# Fitting a helical minibinder to an AbiEi antitoxin

How do you grip a surface where nonpolar side chains, open backbone groups and charges all lie side by side? Covering the nonpolar parts is generally favorable, but every polar group covered along with them gives up water and needs something in return. That is the problem at this site on the AbiEi antitoxin, a transcriptional regulator from a type IV toxin-antitoxin system of Bacillota.

Here is the target: MIKTTAIILEELKSFASPSSKLSRMVKNGEYIKIVKGLYETNPSTPGYLLAGSIYGPSYLSFEFALAYHGLIPEAVYTFTSATFDKKKKKKFETHFGTFTYRDVPREVYPLGVEVVREGDYPFWIASPEKALCDVLYTKSPVDNQKELQSLLFDDMRIDEQEFGKLNYNDILILNEKYHSTNVQKLTRIIWRI

And here is the starting binder, 63 residues long, which meets it with two helices and their connecting loop: MTANEAFQEYMKSHNEEYEAFKQIQKEGAERGEFPDAKAMLESFEAMAKTWKAYEEAFDKENQ

Predicted structure:
Amino acid sequence: MIKTTAIILEELKSFASPSSKLSRMVKNGEYIKIVKGLYETNPSTPGYLLAGSIYGPSYLSFEFALAYHGLIPEAVYTFTSATFDKKKKKKFETHFGTFTYRDVPREVYPLGVEVVREGDYPFWIASPEKALCDVLYTKSPVDNQKELQSLLFDDMRIDEQEFGKLNYNDILILNEKYHSTNVQKLTRIIWRI
Amino acid sequence: MTANEAFQEYMKSHNEEYEAFKQIQKEGAERGEFPDAKAMLESFEAMAKTWKAYEEAFDKENQ
């Protein structure tokens, strides 16, 4: 359960020093600091459930979402999220892991976002198609289709079977909003495959 | 508005928009349609407004 410092101190107002009591509860593991001003009560909460509360609004995307959906074989230990109109990148190193945030275009932000609930934690995550487009949007432009294929299958190690399962119509619709030559080249690959 | 009050408004907005968004996705999937991007963006903009209020109040309280 996520709580602010102010909520915790109000719950502890009967103590002579609520802040000193909170410090002892943190030392005892009853509260785990997430970032300044926020605590979690369960030390085993998966970090990706906290991403929207650390820096929001945001959805999980990029390499983390690719791994979550099984498109890449690597375990991804950074919880990578997309934002809009922040105009800056953010990074938070916490007990629950490392969180990163970077913008995607405002017009594409809501498209291809899924909602998932794990216990009492709702969270937002890119679909496989959206996560792939988000990654390509953030990468330096490749020069041609052959270089995009190498980026996808050699560098990023996208699973070819999972790539074949992607909804290509969704990628076409998403491409209209990114203004990215990498995403545009992706649409040309899916037409040939 | 205090930082805590603003954060609680953000969390409330996050949970309410989540349930509404989930319903919109379910209805769109039943009709084979991609969800309306404009309506979905308005939901995220409402959440962003509450988050901005939280950031501003938090920064003021922790100068």

None of these binders has been made or assayed, so structures and outcomes alike are predictions. We compare each design with the reference, meaning the best design so far, beginning with the starting sequence.

## Along helix 2

We begin with F44L, in the binder's second helix, and it ranks about the same as the reference. The phenylalanine lies against target F84, Y109, P110 and W124. Leucine keeps F84 and Y109, lets go of the others and reaches target R106. The whole binder also shifts: its M11 now meets target W124, while its H14 loses a hydrogen bond to that residue. Gains and losses may simply cancel, and we keep F44.

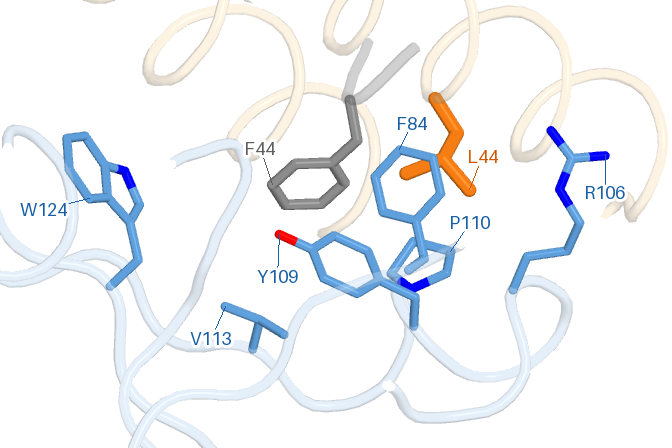
Binder F44L, with the old side chain in gray, the new one in orange, and target residues including F84, Y109, P110 and W124 in blue. The close-ups each come from a single predicted structure, whose polar contacts are dashed; some don't hold up in repeat predictions, and the text doesn't count them.

Farther along that helix, Y54Q ranks far worse. The binder's tyrosine only grazes target L38, and glutamine finds no lasting partner. Elsewhere, binder Y10 loses touch with target P57. These small changes hardly explain so large a drop. Perhaps the ring supports the binder's own fold, but that is an inference.

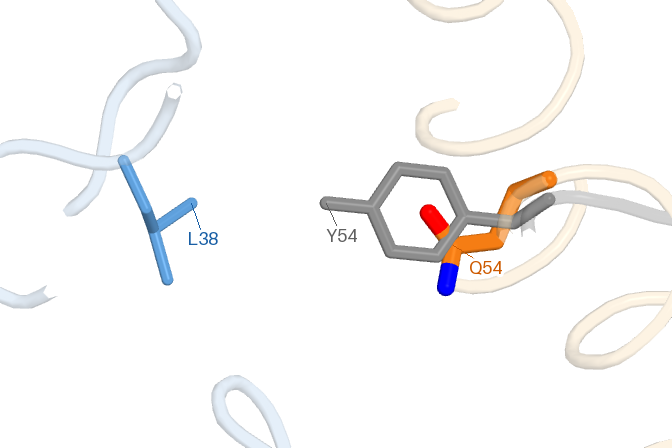
Binder mutation Y54Q beside target L38.

## The loop and the tip of helix 2

Now take F34K, in the binder's loop. This design ranks better. Phenylalanine spreads across target L111, G112, D170, I173 and L174, whereas lysine rests only on I173, and binder A37 also comes away from target L111. So we have less packing and a better result. One plausible reading is that a positive, water-friendly side chain suits the neighborhood of the target's acidic D170. K34 becomes part of the reference.

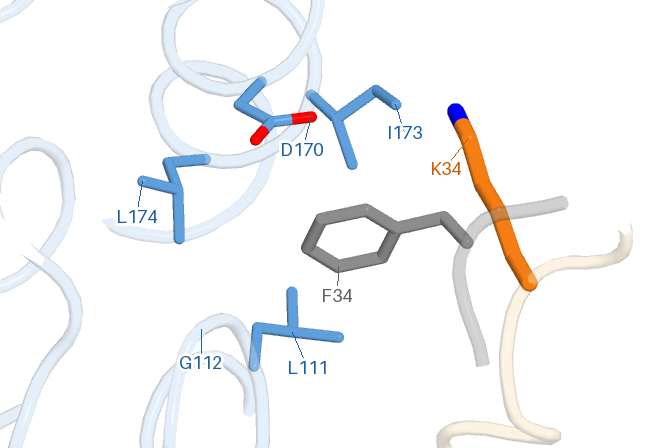
Binder mutation F34K with target L111, G112, D170, I173 and L174.

With N62Q, at the tip of binder helix 2, the ranking gets worse. Both amides form a hydrogen bond with target K36, so the contacts offer no explanation. The longer glutamine may pay more, in lost flexibility, for the same bond. N62 stays.

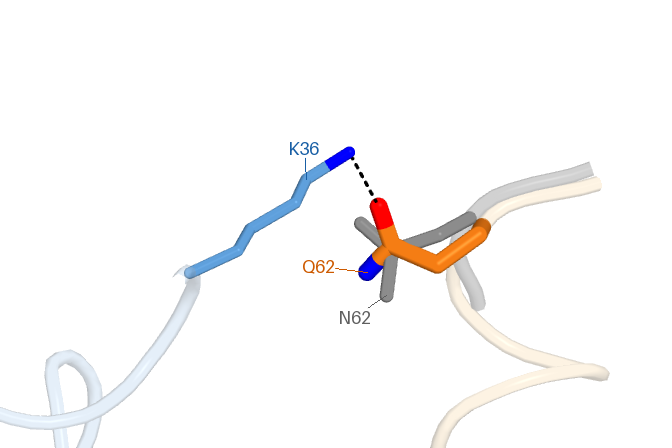
Binder mutation N62Q next to target K36.

## Around the target's P57 and F84

The next design pairs Y10W in binder helix 1 with E45Y in helix 2, and it ranks far worse. Y10 hydrogen-bonds to the backbone of target G52 and leans on G56; tryptophan covers target G56 and P57 but loses the bond. At binder position 45, tyrosine still lies against target F84 and R106, but a hydrogen bond replaces glutamate's salt bridge to the arginine. Binder H14 also parts from target P122, and binder F44 from target F84. Either lost polar interaction could be costly, and we cannot divide the blame.

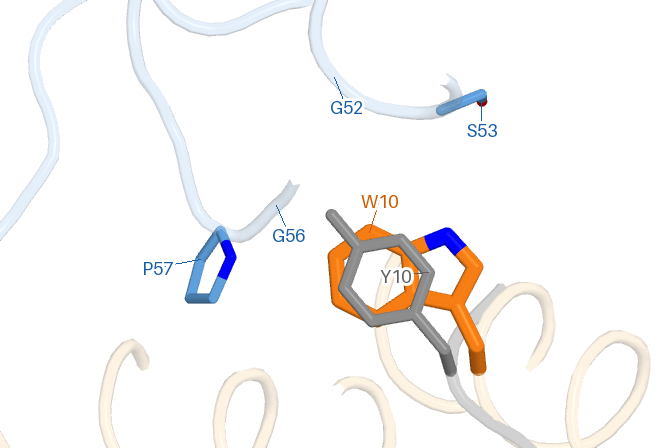
Binder mutation Y10W with target G52, S53, G56 and P57.

Combining F44Y and E55Q, both in binder helix 2, gives a design that ranks far worse. The new tyrosine retains target F84, Y109 and W124 but loses P110. Binder E55 only brushes target Y55, and glutamine makes no persistent contact. Binder K22 also leaves target V115. A hydroxyl may be unwelcome in the largely nonpolar surroundings of position 44, although the charge removed at position 55 could matter too. Neither pair is carried forward.

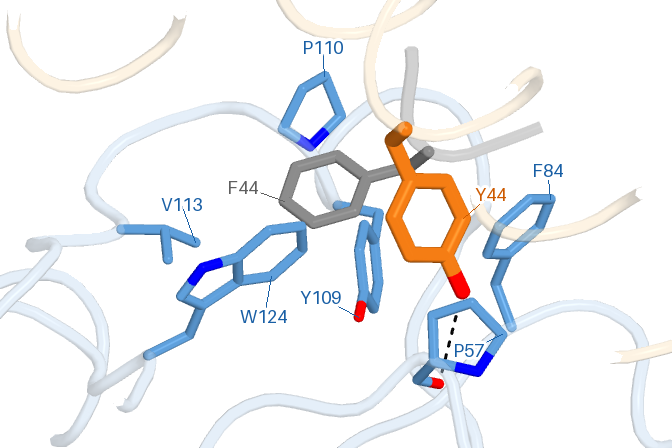
Binder mutation F44Y among target P57, F84, Y109, P110, V113 and W124.

## The loop and the adjoining stretch of helix 1

Back in the binder's loop, K34L ranks worse than the reference. Leucine touches target I173, just as lysine does. Because the packing partner is unchanged while the charge disappears, this supports the idea that lysine offers something electrostatic near target D170, or is simply more comfortable in water.

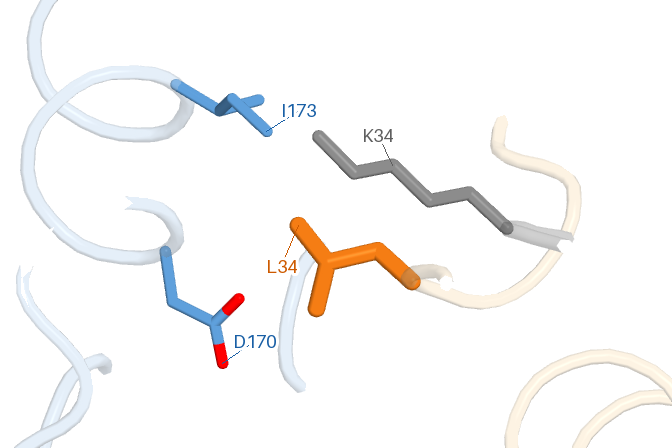
Binder mutation K34L near target D170 and I173.

What about K22Y in binder helix 1 together with K34M? The pair ranks worse. Position 22 trades target V115 for R117, and methionine at 34 only skims target D170 and I173, where lysine sits against I173. Other contacts rearrange: binder Q25 moves its hydrogen bond from the backbone of target V113 to that of V115, and binder A37 regains target L111. The result fits a preference for lysine at 34, but the mutation at 22 keeps us from being sure. Both lysines remain.

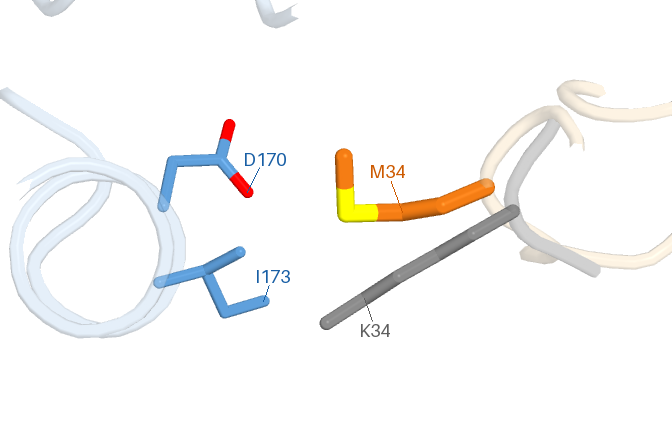
Binder mutation K34M near target D170 and I173.

Q25F, toward the loop end of binder helix 1, ranks better. Glutamine's hydrogen bond to the backbone of target V113 is gone, and the ring makes only glancing contact with target V113 and E114. The contacts do not account for the gain. It may be that this hydrogen bond is worth little in competition with water. We carry F25 forward.

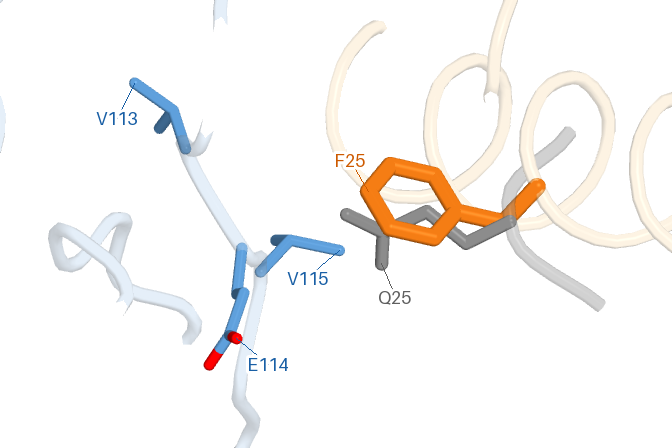
Binder mutation Q25F alongside target V113, E114 and V115.

## Around the target's W124 and P110

H14V in binder helix 1 arrives with L41M in helix 2, and together they rank better. Histidine touches target P122 and W124, while valine keeps only W124. Leucine reaches just target P110, while methionine extends across F84, R106 and Y109 as well. Meanwhile binder Y10 slips off target G56, and binder F44 off target F84. A long, flexible side chain plausibly fits this patch more fully, but valine against tryptophan is also a reasonable nonpolar match. The credit belongs to the pair, and both join the reference.

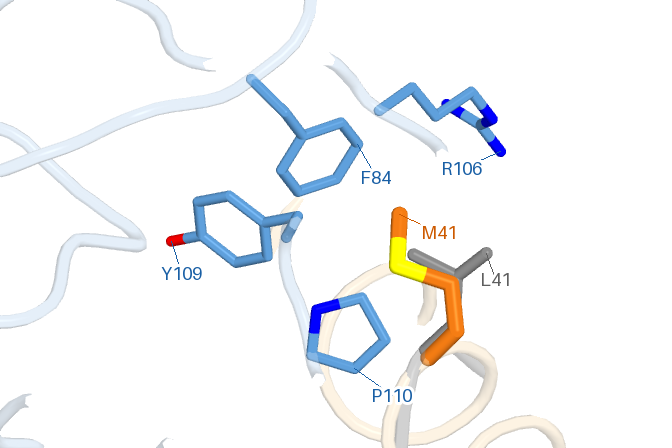
Binder mutation L41M with target F84, R106, Y109 and P110.

One turn beyond V14, the mutation Y18L ranks worse. Tyrosine spans V115, R117, P122 and W124 on the target's strands, and leucine holds only V115 and P122. Binder F21 also loses target V115, and binder K22 ends up near the like charge of target R117. A broad ring appears to cover these strands in a way leucine cannot, so Y18 is retained.

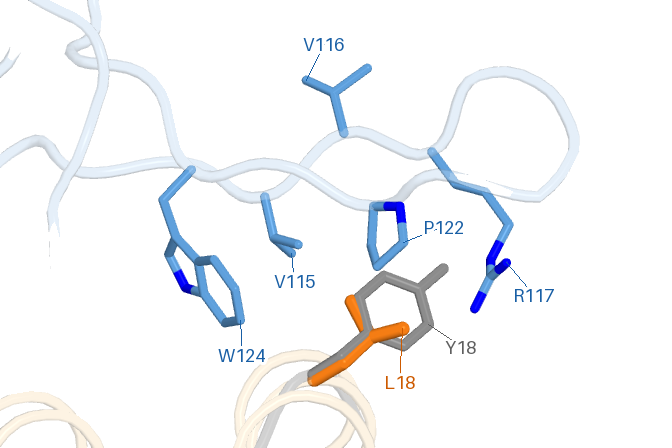
Binder mutation Y18L facing target V115, R117, P122 and W124.

## The target's G52 and the patch at Y109

Y10S and E17D, both in binder helix 1, together rank far worse. Serine has a hydroxyl, but on a much shorter arm, and tyrosine's bond to the backbone of target G52 vanishes. Aspartate likewise gives up glutamate's faint contact with target W124. Hydrogen bonds also disappear at both ends of the binder, from N4 to target T4 and from N62 to target K36. Lost reach at position 10 is a likely contributor, though it is not isolated here.

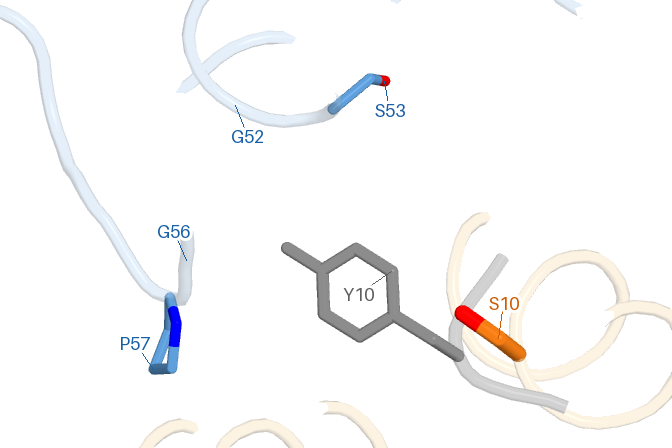
Binder mutation Y10S with target G52, S53, G56 and P57.

Pair Y10S with F44I instead, and the design again ranks far worse than the reference. The bond to target G52 is missing as before. In this reference, binder F44 contacts target Y109, P110, V113 and W124; isoleucine keeps P110 and turns to F84 and R106. The binder shifts, and its Y18 loses target V115 and R117. Every design that replaces Y10 has fallen a long way, which is suggestive, but each carries a second mutation. The reference is unchanged.

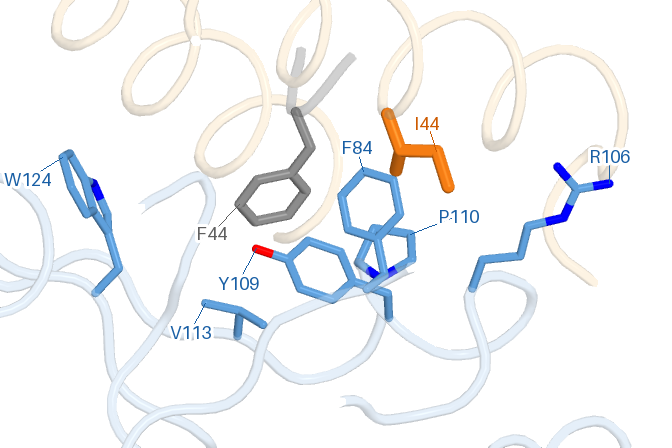
Binder mutation F44I among target F84, R106, Y109, P110, V113 and W124.

## The opening turns of each helix

M40L, early in binder helix 2, leaves the ranking essentially unchanged. Methionine rests on target P110, leucine scarcely reaches it, and binder F44 loses target V113. These particular contacts seem to have some slack, and with nothing gained, M40 stays.

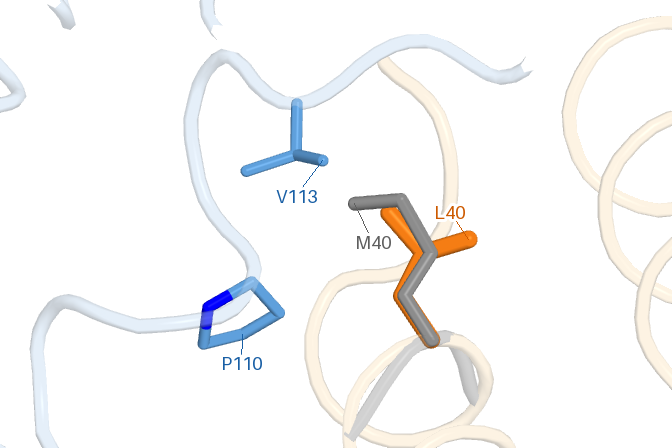
Binder mutation M40L beside target P110 and V113.

In binder helix 1, F7Y ranks about level with the reference. Both rings lie against target T4 and L38. Tyrosine gives up target I2 and adds a hydrogen bond to the backbone of target S53, while binder W51 loses its contact with that serine. The new bond may only repay the lost packing and displaced water. We keep F7.

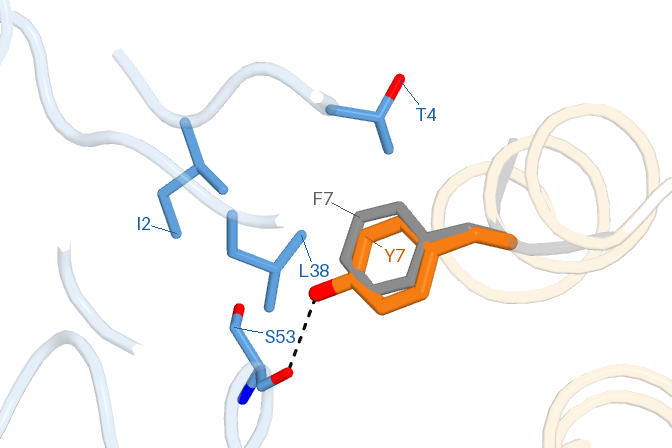
Binder mutation F7Y with target I2, T4, L38 and S53.

## The whole interface

The best design of the series carries H14V, Q25F, F34K and L41M. It ranks far better than the start, and its interface is predicted with confidence.

Its sequence is: MTANEAFQEYMKSVNEEYEAFKQIFKEGAERGEKPDAKAMMESFEAMAKTWKAYEEAFDKENQ

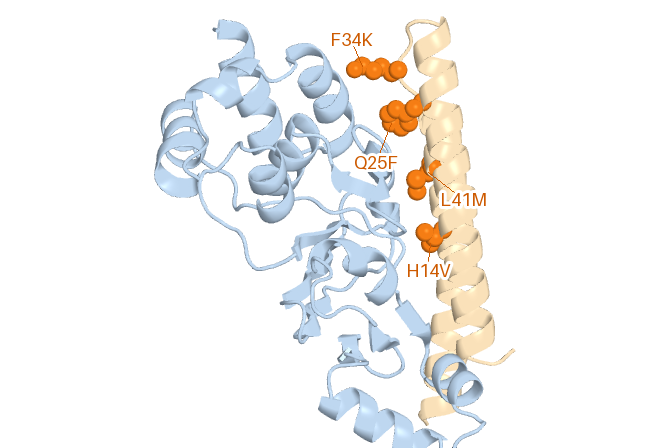
The final complex, with the target in pale blue, the binder in pale orange and the side chains that differ from the start as orange spheres.

So what does this target want? The predictions favor a broad aromatic and nonpolar face. Binder Y18 and F21 cover the target's strands around V115 and W124, with V14 alongside. Binder F44 and the flexible M41 share the patch at target Y109 and P110, although M41 and V14 are supported only as a pair. Binder W51 lies along target S53 through P57 and bonds to the backbone of G56, but no mutation probes it.

Around that face, the models favor polar groups with suitable reach and charge: binder Y10 to the backbone of target G52, binder E45 to target R106, and binder N4 and N62 to target T4 and K36, respectively. They prefer lysine at binder position 34, which forms a salt bridge with target D170 in the final model. They also prefer rings to glutamine at binder positions 25 and 54, despite scant contact.

Tyrosine at binder position 7 and leucine at 40 or 44 are tolerated without predicted benefit. The predictions argue against a nonpolar residue at 34, leucine at 18 and a longer amide at 62. With less certainty, because the mutations come in pairs, they also discourage replacing Y10, removing the charge at 45, and putting tyrosine or isoleucine at 44.